Q: The target is a DUF6916 domain-containing protein from Pseudoalteromonas: MEKFTFENVERTQGSIVKVAGQDGEVELRVSSVDRTKLNGEQWDAFRVLLKGSADEPLEQGIYRLTHDAFSDTELFLSPNSETEYEIYITTQK

The starting antibody Fv, numbered sequentially along each chain, is: VH: QVQLVQSGAEVKKPGASVKVSCKASGYTFTKSLINWMRQAPGQGLEWMGWIYPKQFAIKYADKFQGRVTFTLDTSISTAYMELSRLRSDDTAVYYCARSKAQGNTPDYWGQGTLVTVSS VL: DVVMTQSPLSLPVTLGQPASISCRSSQSLVGRNGESLLHWYLQKPGQSPQLLIYKASNRFSGVPDRFSGSGSGTDFTLKISRVEAEDVGVYYCMQSRLSPYTFGQGTKLEIK

Computed backbone of the complex, before any changes:
Amino acid sequence: MEKFTFENVERTQGSIVKVAGQDGEVELRVSSVDRTKLNGEQWDAFRVLLKGSADEPLEQGIYRLTHDAFSDTELFLSPNSETEYEIYITTQK
Amino acid sequence: QVQLVQSGAEVKKPGASVKVSCKASGYTFTKSLINWMRQAPGQGLEWMGWIYPKQFAIKYADKFQGRVTFTLDTSISTAYMELSRLRSDDTAVYYCARSKAQGNTPDYWGQGTLVTVSS
Amino acid sequence: DVVMTQSPLSLPVTLGQPASISCRSSQSLVGRNGESLLHWYLQKPGQSPQLLIYKASNRFSGVPDRFSGSGSGTDFTLKISRVEAEDVGVYYCMQSRLSPYTFGQGTKLEIK
């Protein structure tokens, strides 16, 4: 079982993640994976930027993400615009 | 019954910081967002940002980026908003409000905390 | 930023008469499922804002059915079929479609 870790997700940059919600499934491209300011001795922390089509905008919410690099996972996703989204992951070490 | 109870009024001098607390009850704290808004005397409402406790996801309104910090103590179901480098135009009533993670609709609001910034 | 413009800003109403408040956004508030992320609040004198209508037309729990919302996209209306004394206060529309979330200027409803 592959977890949604910085290392596993970083490898997905440029590839497509399937994002499933109440209204069906949308494909988003992983555009960047970066450590956040919380990352350090106490926290394993990163942020994923995702890009999509303005024709299929997503509202913020909890979605199931699917990709070969990790097991299906449900994560909170929030839009920055009609085409860009963020997912923050913060795990206590 | 969903309830949000905020800390009491504060008087601060310019350049200081203020930290407002928001204690939640009546729902699962980690499954909803906490929004922060403010309202200057006699004026309208201004959204400052939100925090989602389950993932420590935070969004700050650009206007407050660099001066505002949202934190949590999940053991007591409490959210905090700290505003630094206070100016006289930061005088306002500050509100916390809960919303569902989906769609973000602030539904239950705290009673408000008056912060007065004067020399 | 999405600019939310309310009309009128001051609304004197006779008890028992209908009232209507308009809210216009500078950008479409329609989400993926066709719902508009536009909400209406009432702030009674000395109180916190309270949610009346969410997603343009849904009444929040405990809100009397004399309140109704309509509209889609950029043009929205809040209606009160028969104004009561307890309806006095400032009404705000708010959008949560795009960050930063923004409020209209407010409409002060008074009994004349």

A: Every structure and change in binding described here is computed, not measured.

Q: Is heavy Y52F+Q55N a stronger binder than the starting template?

A: No, it is predicted to be far weaker, with no reliable pose. In the template, heavy Tyr52 rests against target Phe76, and heavy Gln55 hydrogen-bonds to the backbone of target Phe76 and Tyr88. The shorter asparagine may not reach, though losing the tyrosine hydroxyl could also matter.

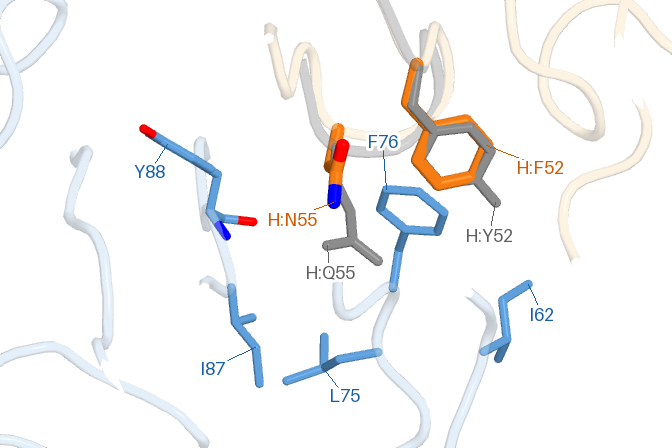
Heavy Y52F+Q55N is overlaid on the template's pose, with old side chains gray, new ones orange, and target residues, including Phe76 and Tyr88, blue. Throughout, dashed lines are the polar contacts of just the one model drawn; only those that persist from model to model count as bonds in the text.

Q: Does heavy G103H + light R97Q help, hurt, or make no difference?

A: It hurts predicted binding badly, leaving the pose uncertain. Heavy Gly103 pairs backbones with target Gln60, where histidine may not fit, and glutamine cannot keep light Arg97's salt bridge to target Glu82.

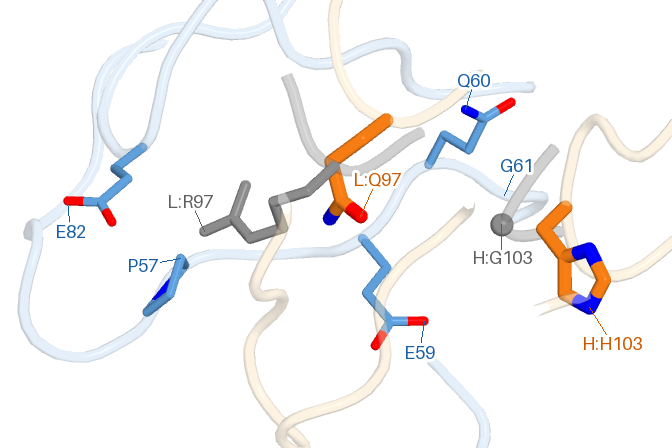
Heavy G103H and light R97Q appear with target Gln60 and Glu82.

Q: Does heavy F56G + light R97T make the binder stickier?

A: No, much less sticky in the prediction, which finds no convincing pose. The charge facing target Glu82 is again removed. Heavy Phe56 only grazes target Thr90, but glycine might loosen its loop.

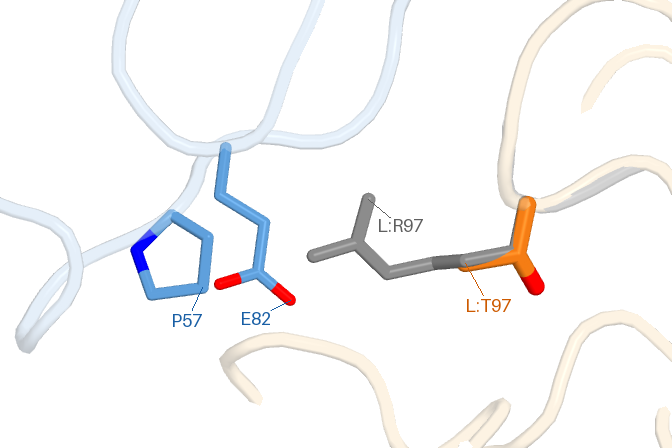
Light R97T is overlaid on the template's pose beside target Pro57 and Glu82.

Q: Where does heavy N104Y + light R32N land relative to the template?

A: Far below it in predicted binding, without a dependable pose. Heavy Asn104 lies against target Gln60, where tyrosine may be too bulky. Light Arg32 reaches target Leu58 and the Asp23 backbone, perhaps too far for asparagine.

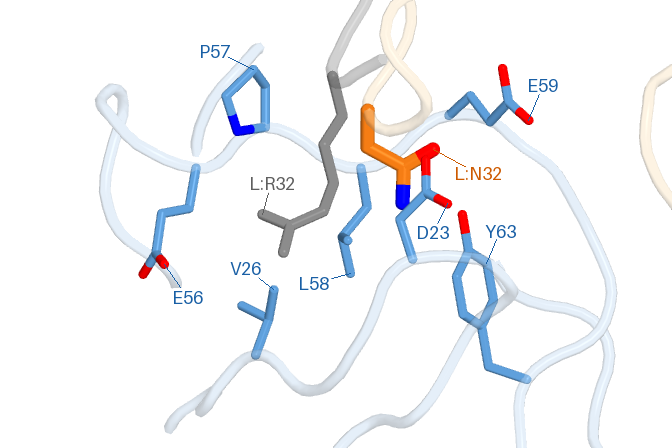
Light R32N appears with target Asp23 and Leu58.

Q: Does heavy K100N+A101P reduce the hold on the target?

A: No, the modelled hold becomes firmer, and this is the new template. Heavy position 100 makes no lasting contact either way. Heavy Pro101, like alanine, sits against target Ile62 and Phe76, and its ring may stiffen CDR-H3. Elsewhere, heavy Trp50 gains a hydrogen bond to target Gln60, while heavy Gln102 loses one to target Glu59. Either mutation could be responsible.

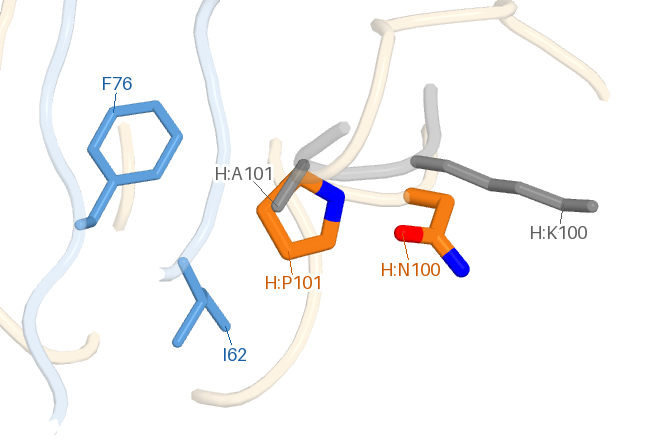
Heavy K100N+A101P appears with target Ile62 and Phe76.

Q: Is heavy Y52G+A57K + light R97Y+Y101F a stronger binder?

A: No, it is computed to be far weaker and cannot be placed reliably. Glycine removes heavy Tyr52's ring from target Phe76, and lysine may crowd heavy Ala57's spot against target Phe76 and Tyr88. Light Tyr101 loses the hydroxyl that bonds to target Gln60.

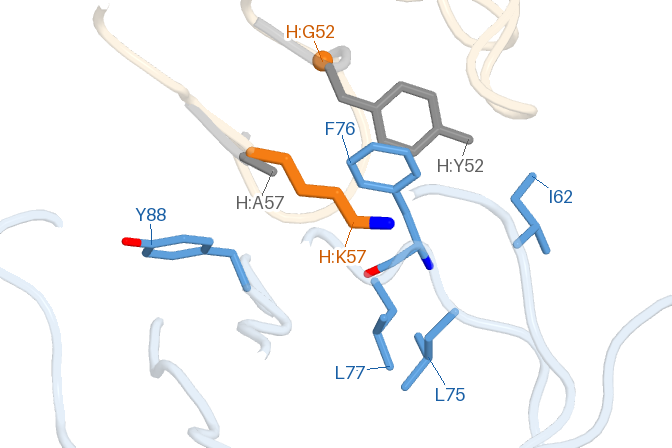
Heavy Y52G+A57K is overlaid on the template's pose beside target Phe76 and Tyr88.

Q: How does heavy Q102N + light L37Y+S99A rate?

A: It helps predicted binding, and all three mutations carry forward. Light Tyr37 reaches target Glu59, which leucine does not steadily touch in the template, a plausible source of the gain. Heavy Asn102 keeps glutamine's hydrogen bond to the target Ile62 backbone, and light position 99 has no stable contact.

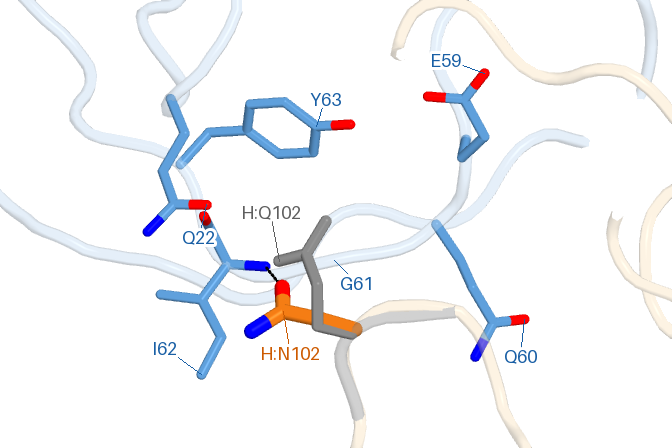
Heavy Q102N appears with target Gly61 and Ile62.

Q: Does heavy N104G + light N33G make the binder stickier?

A: Yes, it is predicted to be stickier and becomes the template. Heavy position 104 lets go of target Gln60, while heavy Trp50 settles against it. Light position 33 goes from brushing target Asp23 and Glu59 to brushing only Asp23. These contacts do not clearly explain the gain.

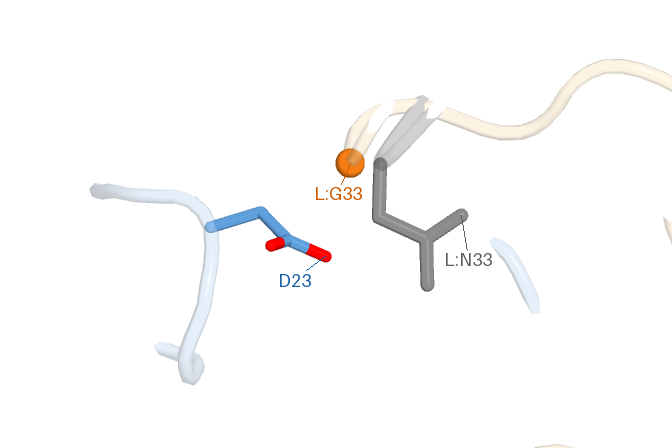
Light N33G appears with target Asp23.

Q: Where does heavy N100K+P101A+N102Q + light Y37L land?

A: Below the template in computed binding. These reversions add hydrogen bonds, including from heavy Gln102 to target Glu59 and Tyr63, but heavy Trp50 loses target Gln60 and heavy Ala57 loses target Phe76. Those contacts, or proline's rigidity, may be worth more.

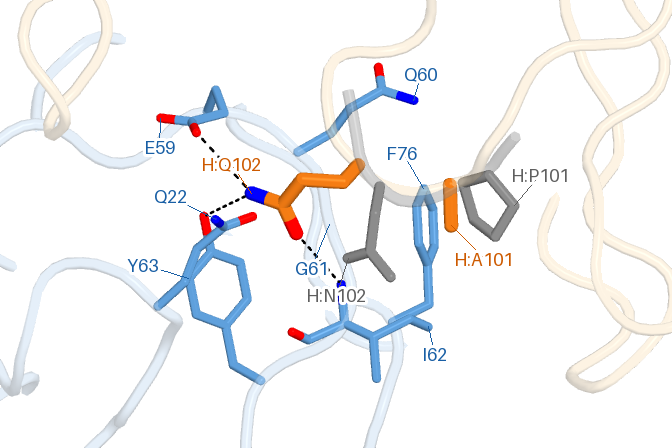
Heavy P101A+N102Q appears with target Glu59, Ile62, Tyr63 and Phe76.

Q: Does heavy A57G+G103K reduce the hold?

A: Yes, the predicted hold drops sharply. Heavy Lys103 forms salt bridges with target Asp23 and Glu59, where glycine only skims target Gln60. However, heavy Gly57 lacks the methyl that fits against target Phe76 and Tyr88. New charge pairs may not repay lost nonpolar packing, or lysine may strain the loop.

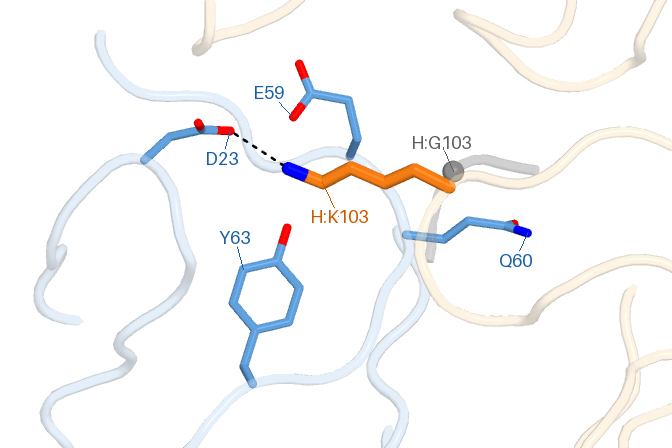
Heavy G103K appears with target Asp23 and Glu59.

Q: Is heavy Y52L+F56N+P101S + light G31Y a stronger binder?

A: No, it is expected to be far weaker, and no trustworthy pose emerges. In the template, heavy Phe56 covers target Leu38, Trp43 and Thr90, while heavy Tyr52 and Pro101 meet target Phe76. Smaller or more polar replacements probably suit these largely hydrophobic patches poorly.

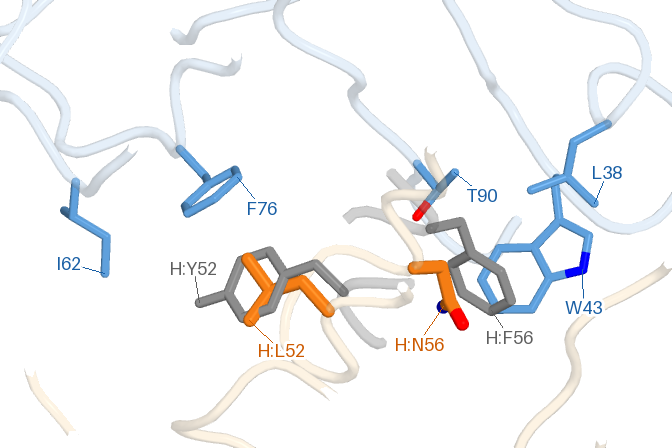
Heavy Y52L+F56N appears with target Leu38, Trp43 and Phe76.

Q: Is heavy K59Q+P101T+N102Y helpful, harmful, or neutral?

A: Very harmful to modelled binding, with the pose unresolved. It puts at risk heavy Lys59's hydrogen bonds to target Pro79 and Asn80, heavy Pro101's packing, and heavy Asn102's bond to target Ile62. Their effects cannot be separated.

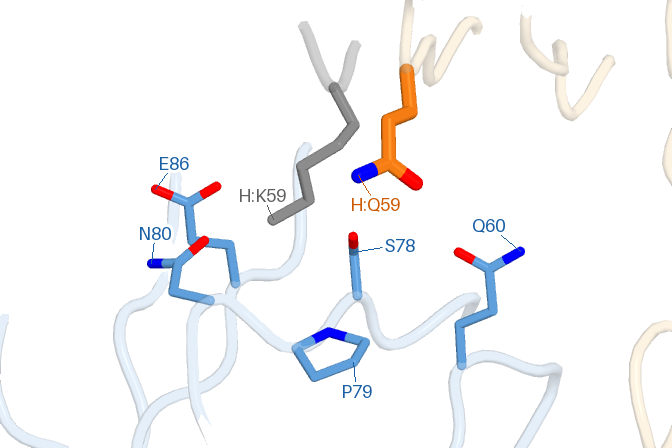
Heavy K59Q appears with target Pro79, Asn80 and Glu86.

Q: Does heavy F56L+N100D + light G33S+L98F make the binder stickier?

A: Yes, stickier by prediction, so it becomes the template. Light Phe98 spreads across target Pro79 to Glu82, where leucine has no steady contact. Heavy Leu56 keeps phenylalanine's partners and adds a hydrogen bond from its backbone to target Thr90. Both plausibly contribute, while heavy Asp100 and light Ser33 only graze the target.

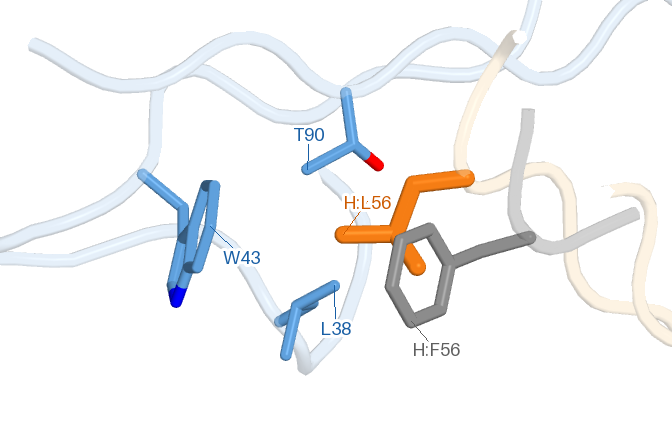
Heavy F56L appears with target Leu38, Trp43 and Thr90.

Q: Where does heavy L56S+P101W land?

A: Far below the template in predicted binding, with no credible pose. Serine gives up heavy Leu56's hydrophobic cover for target Leu38 and Trp43, and tryptophan may overfill heavy Pro101's place against target Ile62 and Phe76.

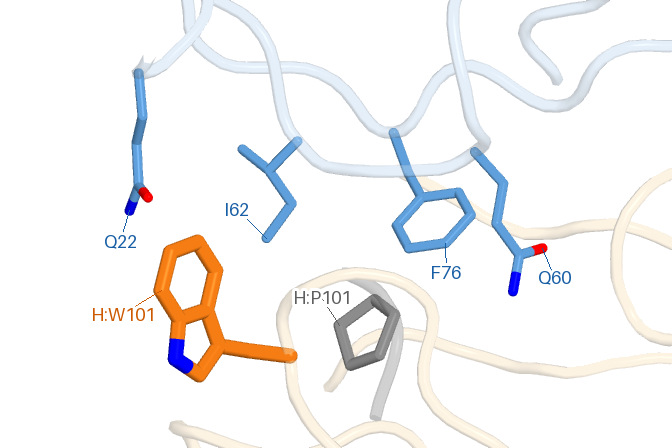
Heavy P101W appears with target Ile62 and Phe76.

Q: Does heavy L33V+Q55L+L56W+N102L reduce the hold?

A: Yes, the computed hold is reduced. Leucine side chains at heavy 55 and 102 cannot hydrogen-bond to the target backbone at Phe76, Tyr88 and Ile62, a likely cost. Heavy Trp56 retains only target Trp43, while heavy Val33 still meets target Phe76.

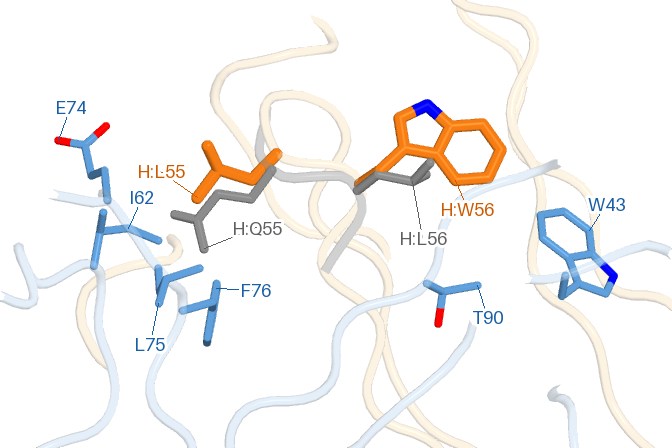
Heavy Q55L+L56W appears with target Trp43, Leu75 and Phe76, with the template overlaid on the new pose.

Q: Is heavy N102Q + light R32K a stronger binder?

A: No, it is predicted to be about equivalent, so the template stays. Either amide at heavy 102 bonds to the target Ile62 backbone. Light Lys32 keeps arginine's contacts with target Asp23, Val26 and Glu59, adding target Pro57 and Leu58 without evident benefit.

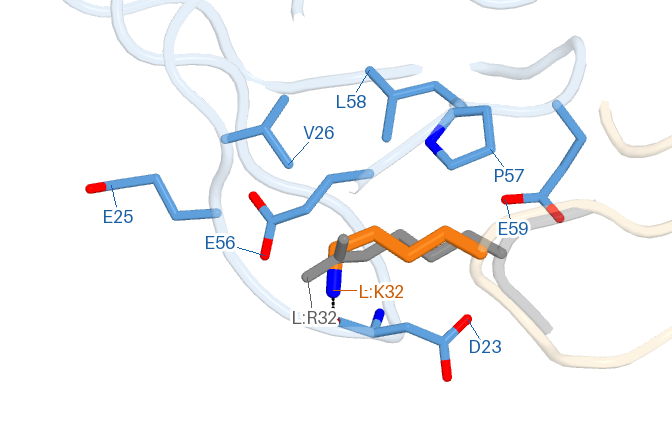
Light R32K appears with target Asp23, Val26 and Glu59.

Q: Which design is best overall?

A: The one carrying heavy F56L+K100D+A101P+Q102N+N104G and light N33S+L37Y+L98F+S99A. It has a confidently modelled interface and is predicted to bind far better than the start: VH: QVQLVQSGAEVKKPGASVKVSCKASGYTFTKSLINWMRQAPGQGLEWMGWIYPKQLAIKYADKFQGRVTFTLDTSISTAYMELSRLRSDDTAVYYCARSDPNGGTPDYWGQGTLVTVSS VL: DVVMTQSPLSLPVTLGQPASISCRSSQSLVGRSGESYLHWYLQKPGQSPQLLIYKASNRFSGVPDRFSGSGSGTDFTLKISRVEAEDVGVYYCMQSRFAPYTFGQGTKLEIK

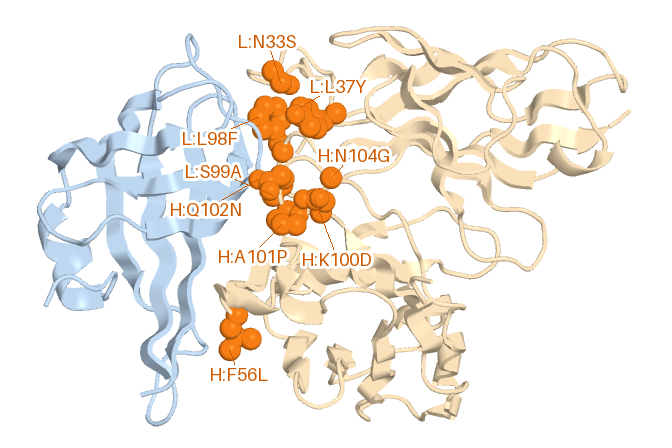
The final complex shows the target in pale blue, the binder in pale orange, and side chains differing from the start as orange spheres.

Q: What does this target want from a binder?

A: The predictions favor surrounding target Phe76 with heavy Leu33, Trp50, Tyr52 and Pro101, with a small heavy Ala57 against target Tyr88 and a hydrophobic heavy Leu56 against target Leu38 and Trp43. They favor amides that reach the target backbone: glutamine at heavy 55, and asparagine or glutamine at heavy 102.

Around that core, they favor heavy Gly103 and light Tyr101 at target Gln60, positive residues at heavy 59 and light 32, and aromatics at light 37 and 98. They disfavor bulk at heavy 101, 103 and 104, stripping hydrophobic cover, and trading packing for extra polar contacts. Because every variant combines mutations, each single-position preference remains an inference.